User: The target is a PRC-barrel domain-containing protein from Bacillaceae: MLHNMKELSSYDILATDGSIGTVHDLLIDDKYWTVRYLVVDTMKWLPGRKVLISPMSINDFDFVNGNVALSLTKEMIKNSPSIEADFPVSKKYEIEYNKYFGLRPYWSGERTWGSYFYPTELARVPVENDEIVGEVEDPESSNLRSFKAISGYGIEAKDGDIGHVENFVINDETWNVRYLVVDTKNWWPGKHVLVSPHWINYISWVDKVVRIDLSRDTIKNGPEYDPNQSISKEFEDEIFTKYDKDRPWFWY

The starting design is a 66-residue minibinder: MTLEEFLEFLFKKLELAEEALLKELEKAKDPEEAEELIEEFFEFVEMFIEYKFKRFERQQRREEQQ

The predicted pose of the binder on its target:
Amino acid sequence: MLHNMKELSSYDILATDGSIGTVHDLLIDDKYWTVRYLVVDTMKWLPGRKVLISPMSINDFDFVNGNVALSLTKEMIKNSPSIEADFPVSKKYEIEYNKYFGLRPYWSGERTWGSYFYPTELARVPVENDEIVGEVEDPESSNLRSFKAISGYGIEAKDGDIGHVENFVINDETWNVRYLVVDTKNWWPGKHVLVSPHWINYISWVDKVVRIDLSRDTIKNGPEYDPNQSISKEFEDEIFTKYDKDRPWFWY
Amino acid sequence: MTLEEFLEFLFKKLELAEEALLKELEKAKDPEEAEELIEEFFEFVEMFIEYKFKRFERQQRREEQQ
Repeated sequence: MLHNMKELSSYDILATDGSIGTVHDLLIDDKYWTVRYLVVDTMKWLPGRKVLISPMSINDFDFVNGNVALSLTKEMIKNSPSIEADFPVSKKYEIEYNKYFGLRPYWSGERTWGSYFYPTELARVPVENDEIVGEVEDPESSNLRSFKAISGYGIEAKDGDIGHVENFVINDETWNVRYLVVDTKNWWPGKHVLVSPHWINYISWVDKVVRIDLSRDTIKNGPEYDPNQSISKEFEDEIFTKYDKDRPWFWY
Repeated sequence: MTLEEFLEFLFKKLELAEEALLKELEKAKDPEEAEELIEEFFEFVEMFIEYKFKRFERQQRREEQQ
């Protein structure tokens, strides 16, 4: 099922023994465009603290009751490695995180989740102590980007600006960013469009700009997105047809 | 969802993925690259089937406990 950040932030995050808070932000892998952590605001439970939750620790989405059920206790989350507010999440931190929770690193294979496409399948693989450390080239590096930091980045088509990043659409099975939601601002007033991360040619982190492999005319001749409606198969088919783009075979 | 409806959904998704694979195979430069793509696709299909069945069975058990 597909979710935007508004929907995700409305869900209560449940440990096995009670609520821990709500989604505040996402940390996204900038190579695979995959959510690697939920940044959870613990609200009154752990005042002033945010905690990271891997999708590998999610048991279920309960859309009827608006809950995300974890496989973790509140005690396990409370004692997890702390994040520093002013410091990016490094590979070194991620190694400590995985070691603490007994998780196999998502970067341990050639797919988005180790050797798998789903975090739940990687979570079932037993962790051997030797495997956690052996494949990190630079422990001080960070490949994680904040959704809140990317929100507001400019979007440039081949032939000019079209607006800015307003939101993400996330697949709750793979945790891939399915689409960027673009607010087209004055160029196409009051409209939103969906852009796949697969169409990104270039990101300037310094200039805060995302350049995409589409023309402005192509986008304007395509479908507009209504943020208040679910994304249907027919709507996705129209996007790819109008934009003359192919879907990868693992998109489905 | 019934088992029949689930199987229709599953095979519809696999058909779409196969169509996308065939387009990628048109870009393969030699038979070895084509074989690698096909092997990768079948590894995905195995993982996809396993994941979807586990999720379907979990949902069925939840409905039976009502």

How does it sit on the target?

Expert: These structures and binding effects are all predictions, not measurements, and may be mistaken. Binder A20, L21 and E24 on helix 1 and E40, F41 and F44 on helix 2 gather around the target's loop residue W249. Helix 2 continues along target Y116, F117 and Y118, and forms salt bridges with target R111, E173 and D60. This design is the reference, to which mutations are made until a better one replaces it.

User: Is the A20->E, E24->D design a stronger binder?

Expert: No, it is predicted to be weaker. Both helix 1 positions touch target W249 in the reference, and the mutant cannot be placed reliably. A carboxylate replacing alanine may be unwelcome against that ring.

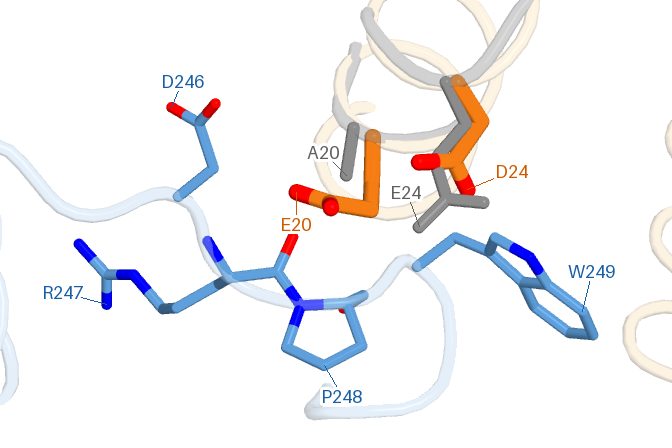
A20->E and E24->D laid onto the reference pose, with old side chains gray, new ones orange, and target D246, R247, P248 and W249 blue. These views use one predicted model apiece and draw its polar contacts as dashes; the text counts only contacts that most of the models share.

User: Is L16->I with F41->Q a gain or a loss for binding?

Expert: A predicted loss. In the reference, binder L16 rests against target Y252, and binder F41 against target W249. The new pose is uncertain, but branching near the backbone and a polar amide could each disturb these nonpolar contacts.

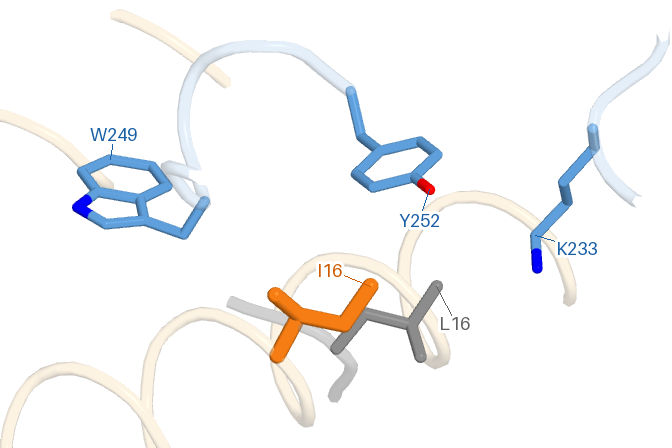
L16->I with target K233, W249 and Y252.

User: What do A17->S and R55->S do to complex formation?

Expert: They are predicted to leave it about the same. Binder S17 keeps alanine's contact with target Y252 and adds a hydrogen bond to the target's W249 backbone, while position 55 loses its salt bridge to target E173. The changes may cancel.

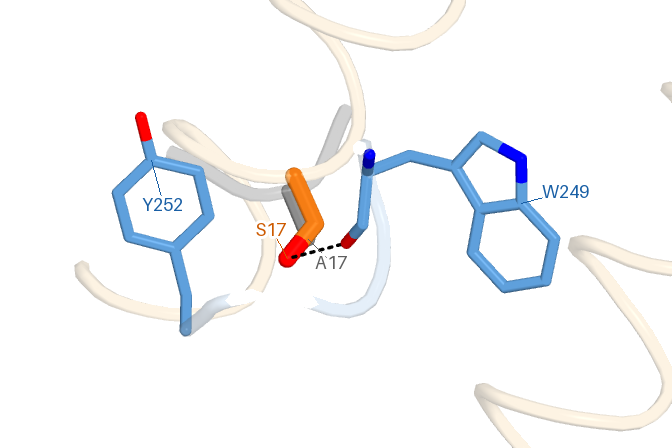
A17->S with target W249 and Y252.

User: Is binding preserved, improved or reduced after K12->I and R58->V?

Expert: Preserved, by prediction. Binder position 12 makes no lasting contact either way, and valine gives up only arginine's graze of target N59. Binder R55 also loses its bridge to target E173, at no evident cost.

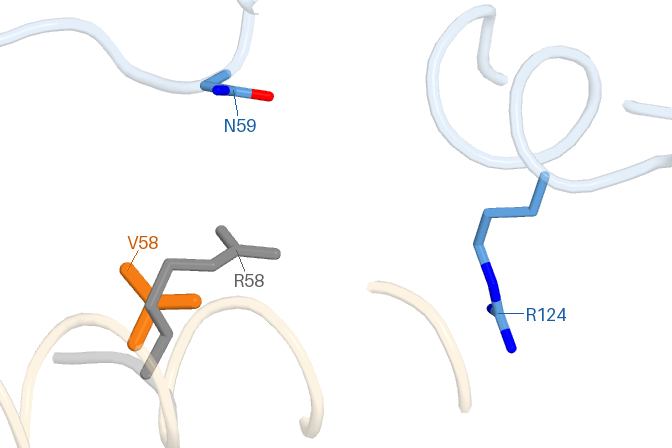
R58->V with target N59 and R124.

User: Do A20->I, E40->K and R55->F make a stronger binder?

Expert: No, predicted binding is weaker, and no reliable pose emerges. The mutations remove the salt-bridge partners of target R111 and E173, and isoleucine may crowd target W249 where alanine fits. Any of these could contribute.

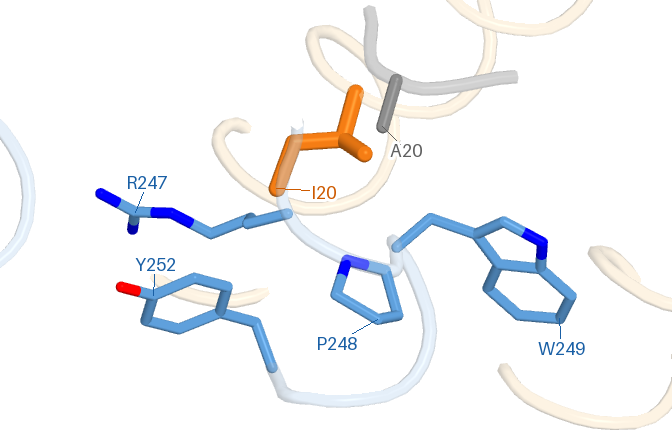
A20->I with target R247, P248, W249 and Y252.

User: Gain or loss for K23->E with E24->A?

Expert: Seemingly a loss in modelled binding. In the reference, binder K23 pairs with target D246 and binder E24 lies against target W249. The mutant's placement is unclear, but reversing the charge could repel the aspartate.

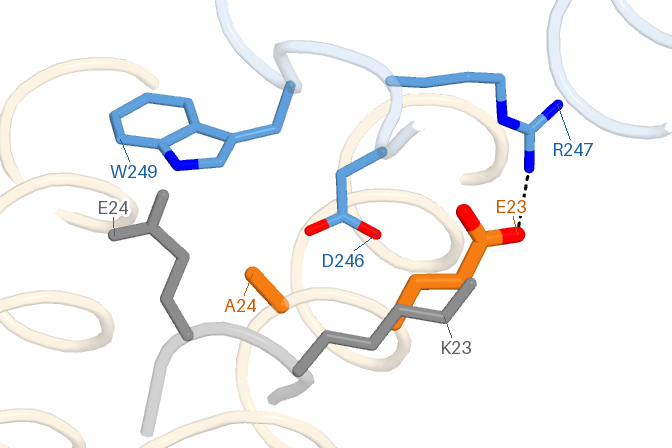
K23->E and E24->A with target D246, R247 and W249.

User: Predict the effect of A17->F, Y51->H and R55->K on complex formation.

Expert: Little change is expected. Binder F17 still touches target Y252. Histidine keeps tyrosine's contact with target Y118 and hydrogen-bonds to target E173, while lysine retains arginine's salt bridge there. Each replacement seems to cover the old role.

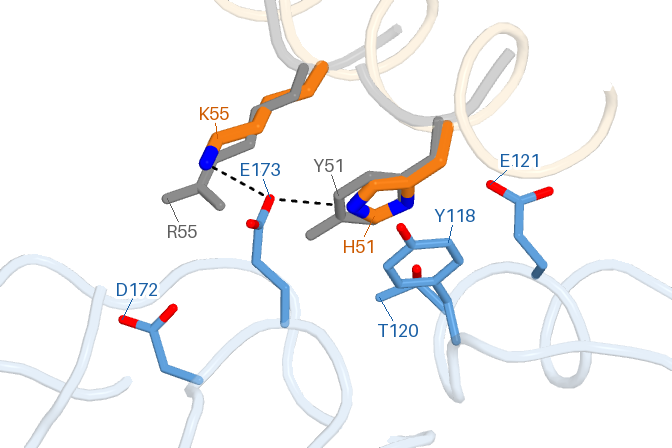
Y51->H and R55->K with target Y118, D172 and E173.

User: How does binding fare after K23->R and E40->S?

Expert: It is predicted to be preserved. Arginine maintains the bridge to target D246. Serine stays against target W249 and trades glutamate's salt bridge with target R111 for a hydrogen bond. The starting design remains the reference.

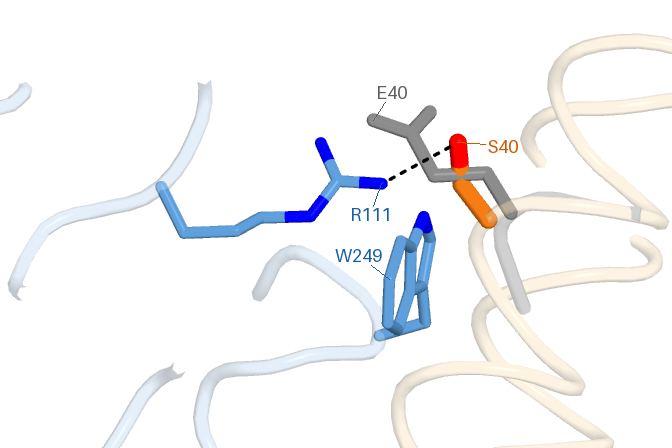
E40->S with target R111 and W249.

User: Is the A17->S, K54->R design a stronger binder?

Expert: Yes, it is predicted to be stronger, and becomes the reference. Binder S17 exchanges alanine's contact with target Y252 for a hydrogen bond to the target's W249 backbone. Binder R54, like the lysine, sits near positively charged target R124, but also reaches target E121 for a salt bridge. Binder Y51 gains a hydrogen bond to target E173. Neither mutation appears alone, so the credit cannot be divided.

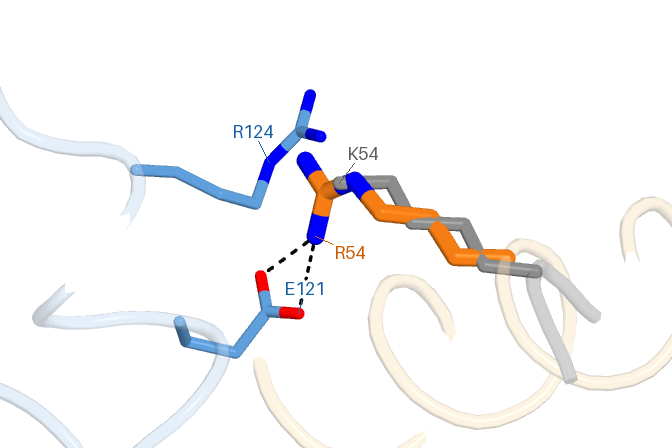
K54->R with target E121 and R124.

User: Is L21->I with R55->E a gain or a loss?

Expert: A computed loss. Isoleucine retains leucine's contact with target W249, but position 55 loses its bridge to target E173. Since serine there is tolerated alongside A17->S, repulsion from the new acid may matter more than the missing bridge, though isoleucine could also contribute.

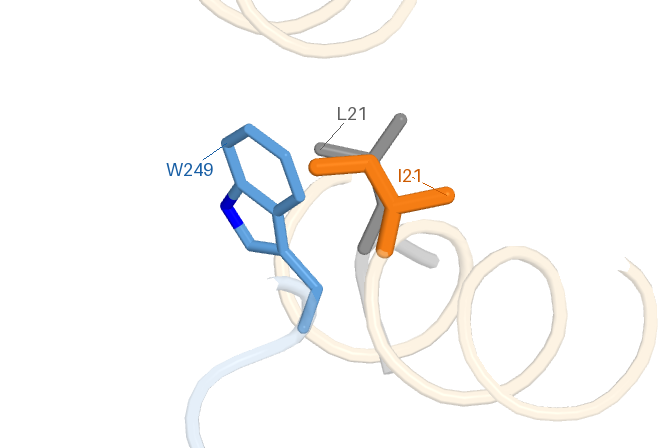
L21->I with target W249.

User: How do E24->S, E40->D and F44->K affect complex formation?

Expert: It is predicted to be disfavoured. All three loosen their hold on target W249: serine loses a faint contact, aspartate only brushes it, and lysine leaves it while still touching target F117 and F250. A charge probably suits this aromatic cluster poorly.

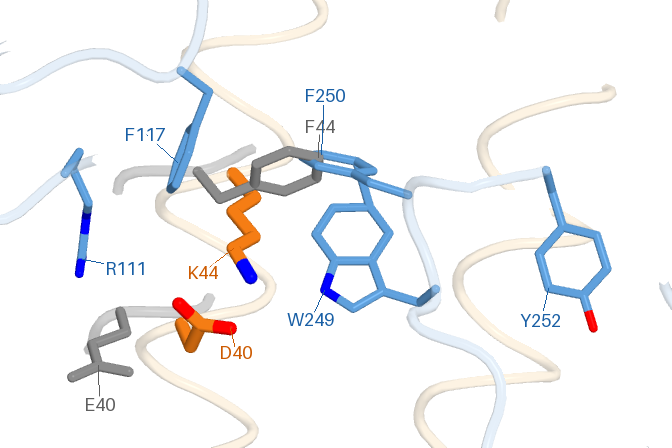
F44->K and E40->D with target R111, F117, W249 and F250.

User: Is binding preserved, improved or reduced after K13->D, M47->E and Y51->F?

Expert: Improved, in the prediction, and all three enter the reference. Binder D13 stays against target Y252 and adds a salt bridge to target K233. Binder E47 lies along the same loop as methionine, but hydrogen-bonds to the backbone of target F117 and Y118; carboxylates are good partners for backbone amides. Binder F51 keeps touching target Y118 and E173 but loses tyrosine's hydrogen bond. The gain belongs to the set.

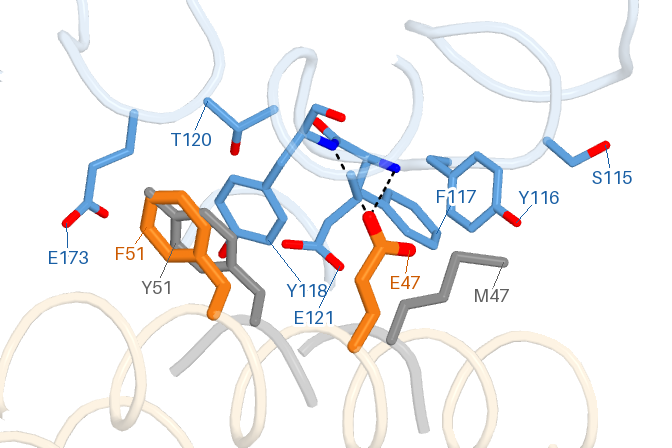
M47->E and Y51->F with target Y116, F117, Y118, E121 and E173.

User: Do E47->D and F51->V make a stronger binder?

Expert: No, it is predicted to bind about as well, so the reference stays. Aspartate keeps the backbone hydrogen bond to target F117 but loses that to target Y118. Valine still contacts target Y118 and E173, suggesting a ring is not essential here.

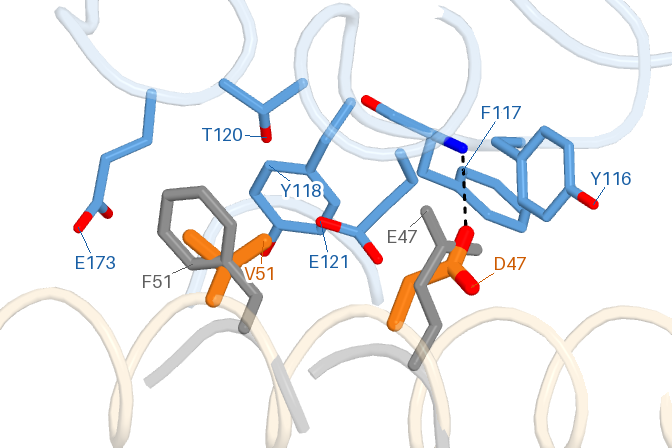
E47->D and F51->V with target F117, Y118, E121 and E173.

User: Gain or loss for E47->V with K52->E?

Expert: A large predicted loss, with no dependable pose. Valine's side chain cannot make glutamate's hydrogen bonds to the target backbone, and binder E52 would put an acid where lysine pairs with target E173. Either or both could be responsible.

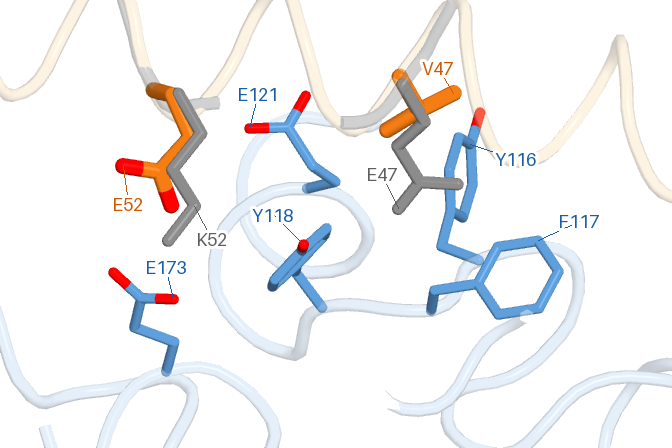
E47->V and K52->E laid onto the reference pose, with target F117, Y118 and E173.

User: Predict the effect of F41->L, R55->K and R58->I on complex formation.

Expert: It is expected to be disfavoured. Leucine still meets target W249, lysine keeps the bridge to target E173 but not target D172, and isoleucine drops faint contacts with target N59 and D60. On helix 1, binder D13 loses its salt bridge and S17 its hydrogen bond, so that helix may shift.

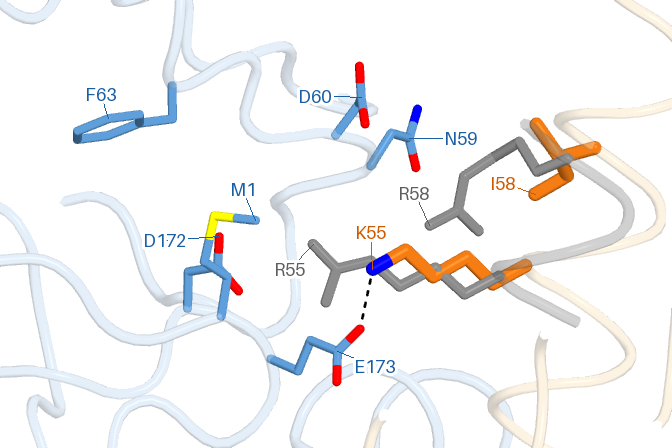
R55->K and R58->I with target N59, D60, D172 and E173.

User: How does binding fare after S17->P, E40->T and F51->W?

Expert: Predicted binding is greatly reduced, and the pose is unresolved. Proline removes the hydroxyl that bonds to target W249 and may distort helix 1. Threonine cannot form a salt bridge with target R111, and tryptophan may be too bulky beside target Y118.

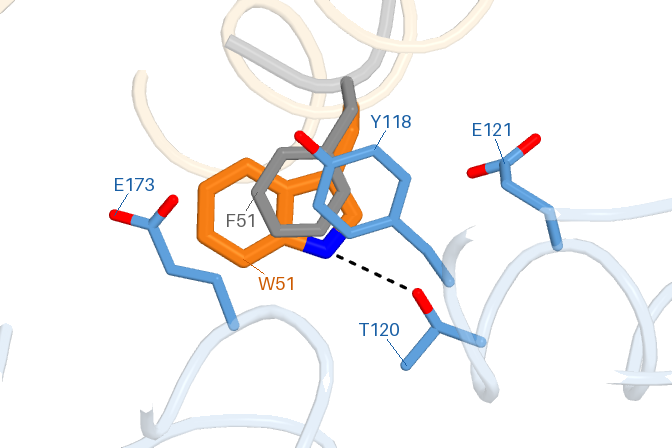
F51->W with target Y118, T120, E121 and E173.

User: Is the E40->D, K52->R design a stronger binder?

Expert: Yes, stronger by prediction, and both mutations are kept. Binder D40 retains the bridge to target R111 and contact with target W249, and also touches target F117. Binder R52 keeps lysine's bridge to target E173 and now lies against it. Binder E43 and R55 lose their bridges to target R111 and E173 respectively, so closer packing may explain the gain. E40->D also occurs in the poorer design with F44->K, so it guarantees nothing.

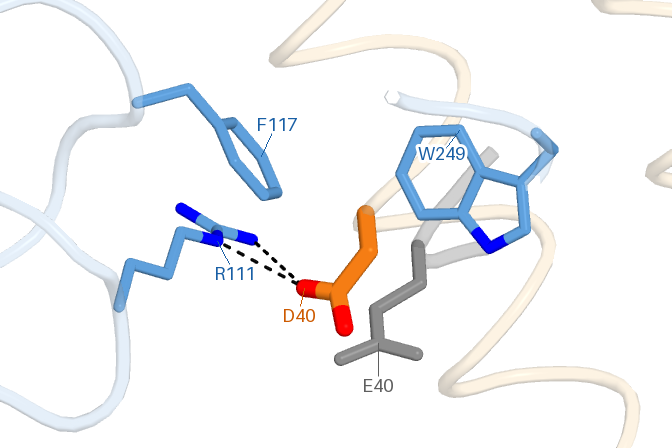
E40->D with target R111, F117 and W249.

User: Which design is best overall?

Expert: This last one, carrying K13->D, A17->S, E40->D, M47->E, Y51->F, K52->R and K54->R. It is predicted to bind far better than the start, with a confidently modelled interface.

Its sequence is: MTLEEFLEFLFKDLELSEEALLKELEKAKDPEEAEELIEDFFEFVEEFIEFRFRRFERQQRREEQQ

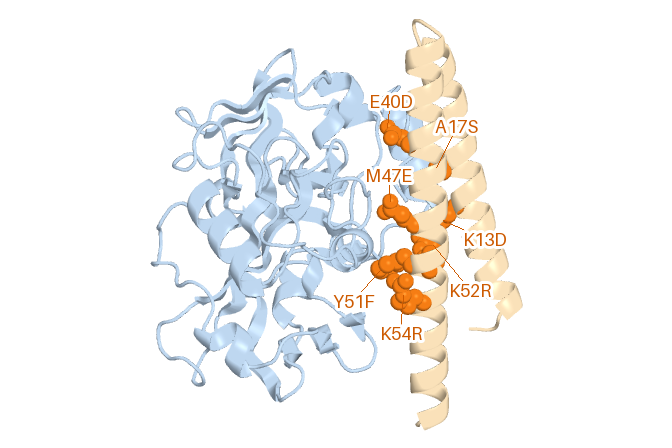
The final complex, with the target pale blue, the binder pale orange and side chains that differ from the start as orange spheres.

User: What does this target want from a binder?

Expert: The mutations come in groups, so individual preferences are inferences. The predictions favour nonpolar packing around target W249, from a small binder A20 and larger L21, F41 and F44. They also favour hydrogen bonds to the target's loop backbones from serine at binder position 17 and an acid at 47, with a moderately sized residue at 51 against target Y118.

Around that core they favour matched charges: acids at binder positions 13 and 40 for target K233 and R111, and bases at binder positions 52, 55 and 62 for target E173, D172 and D60. The changes to avoid, each seen in designs predicted to be weaker, are bulk or charge at binder position 20, replacing the phenylalanines at 41 and 44, proline at 17, valine at 47, lysine at 40, tryptophan at 51, and acids at 23, 52 or 55.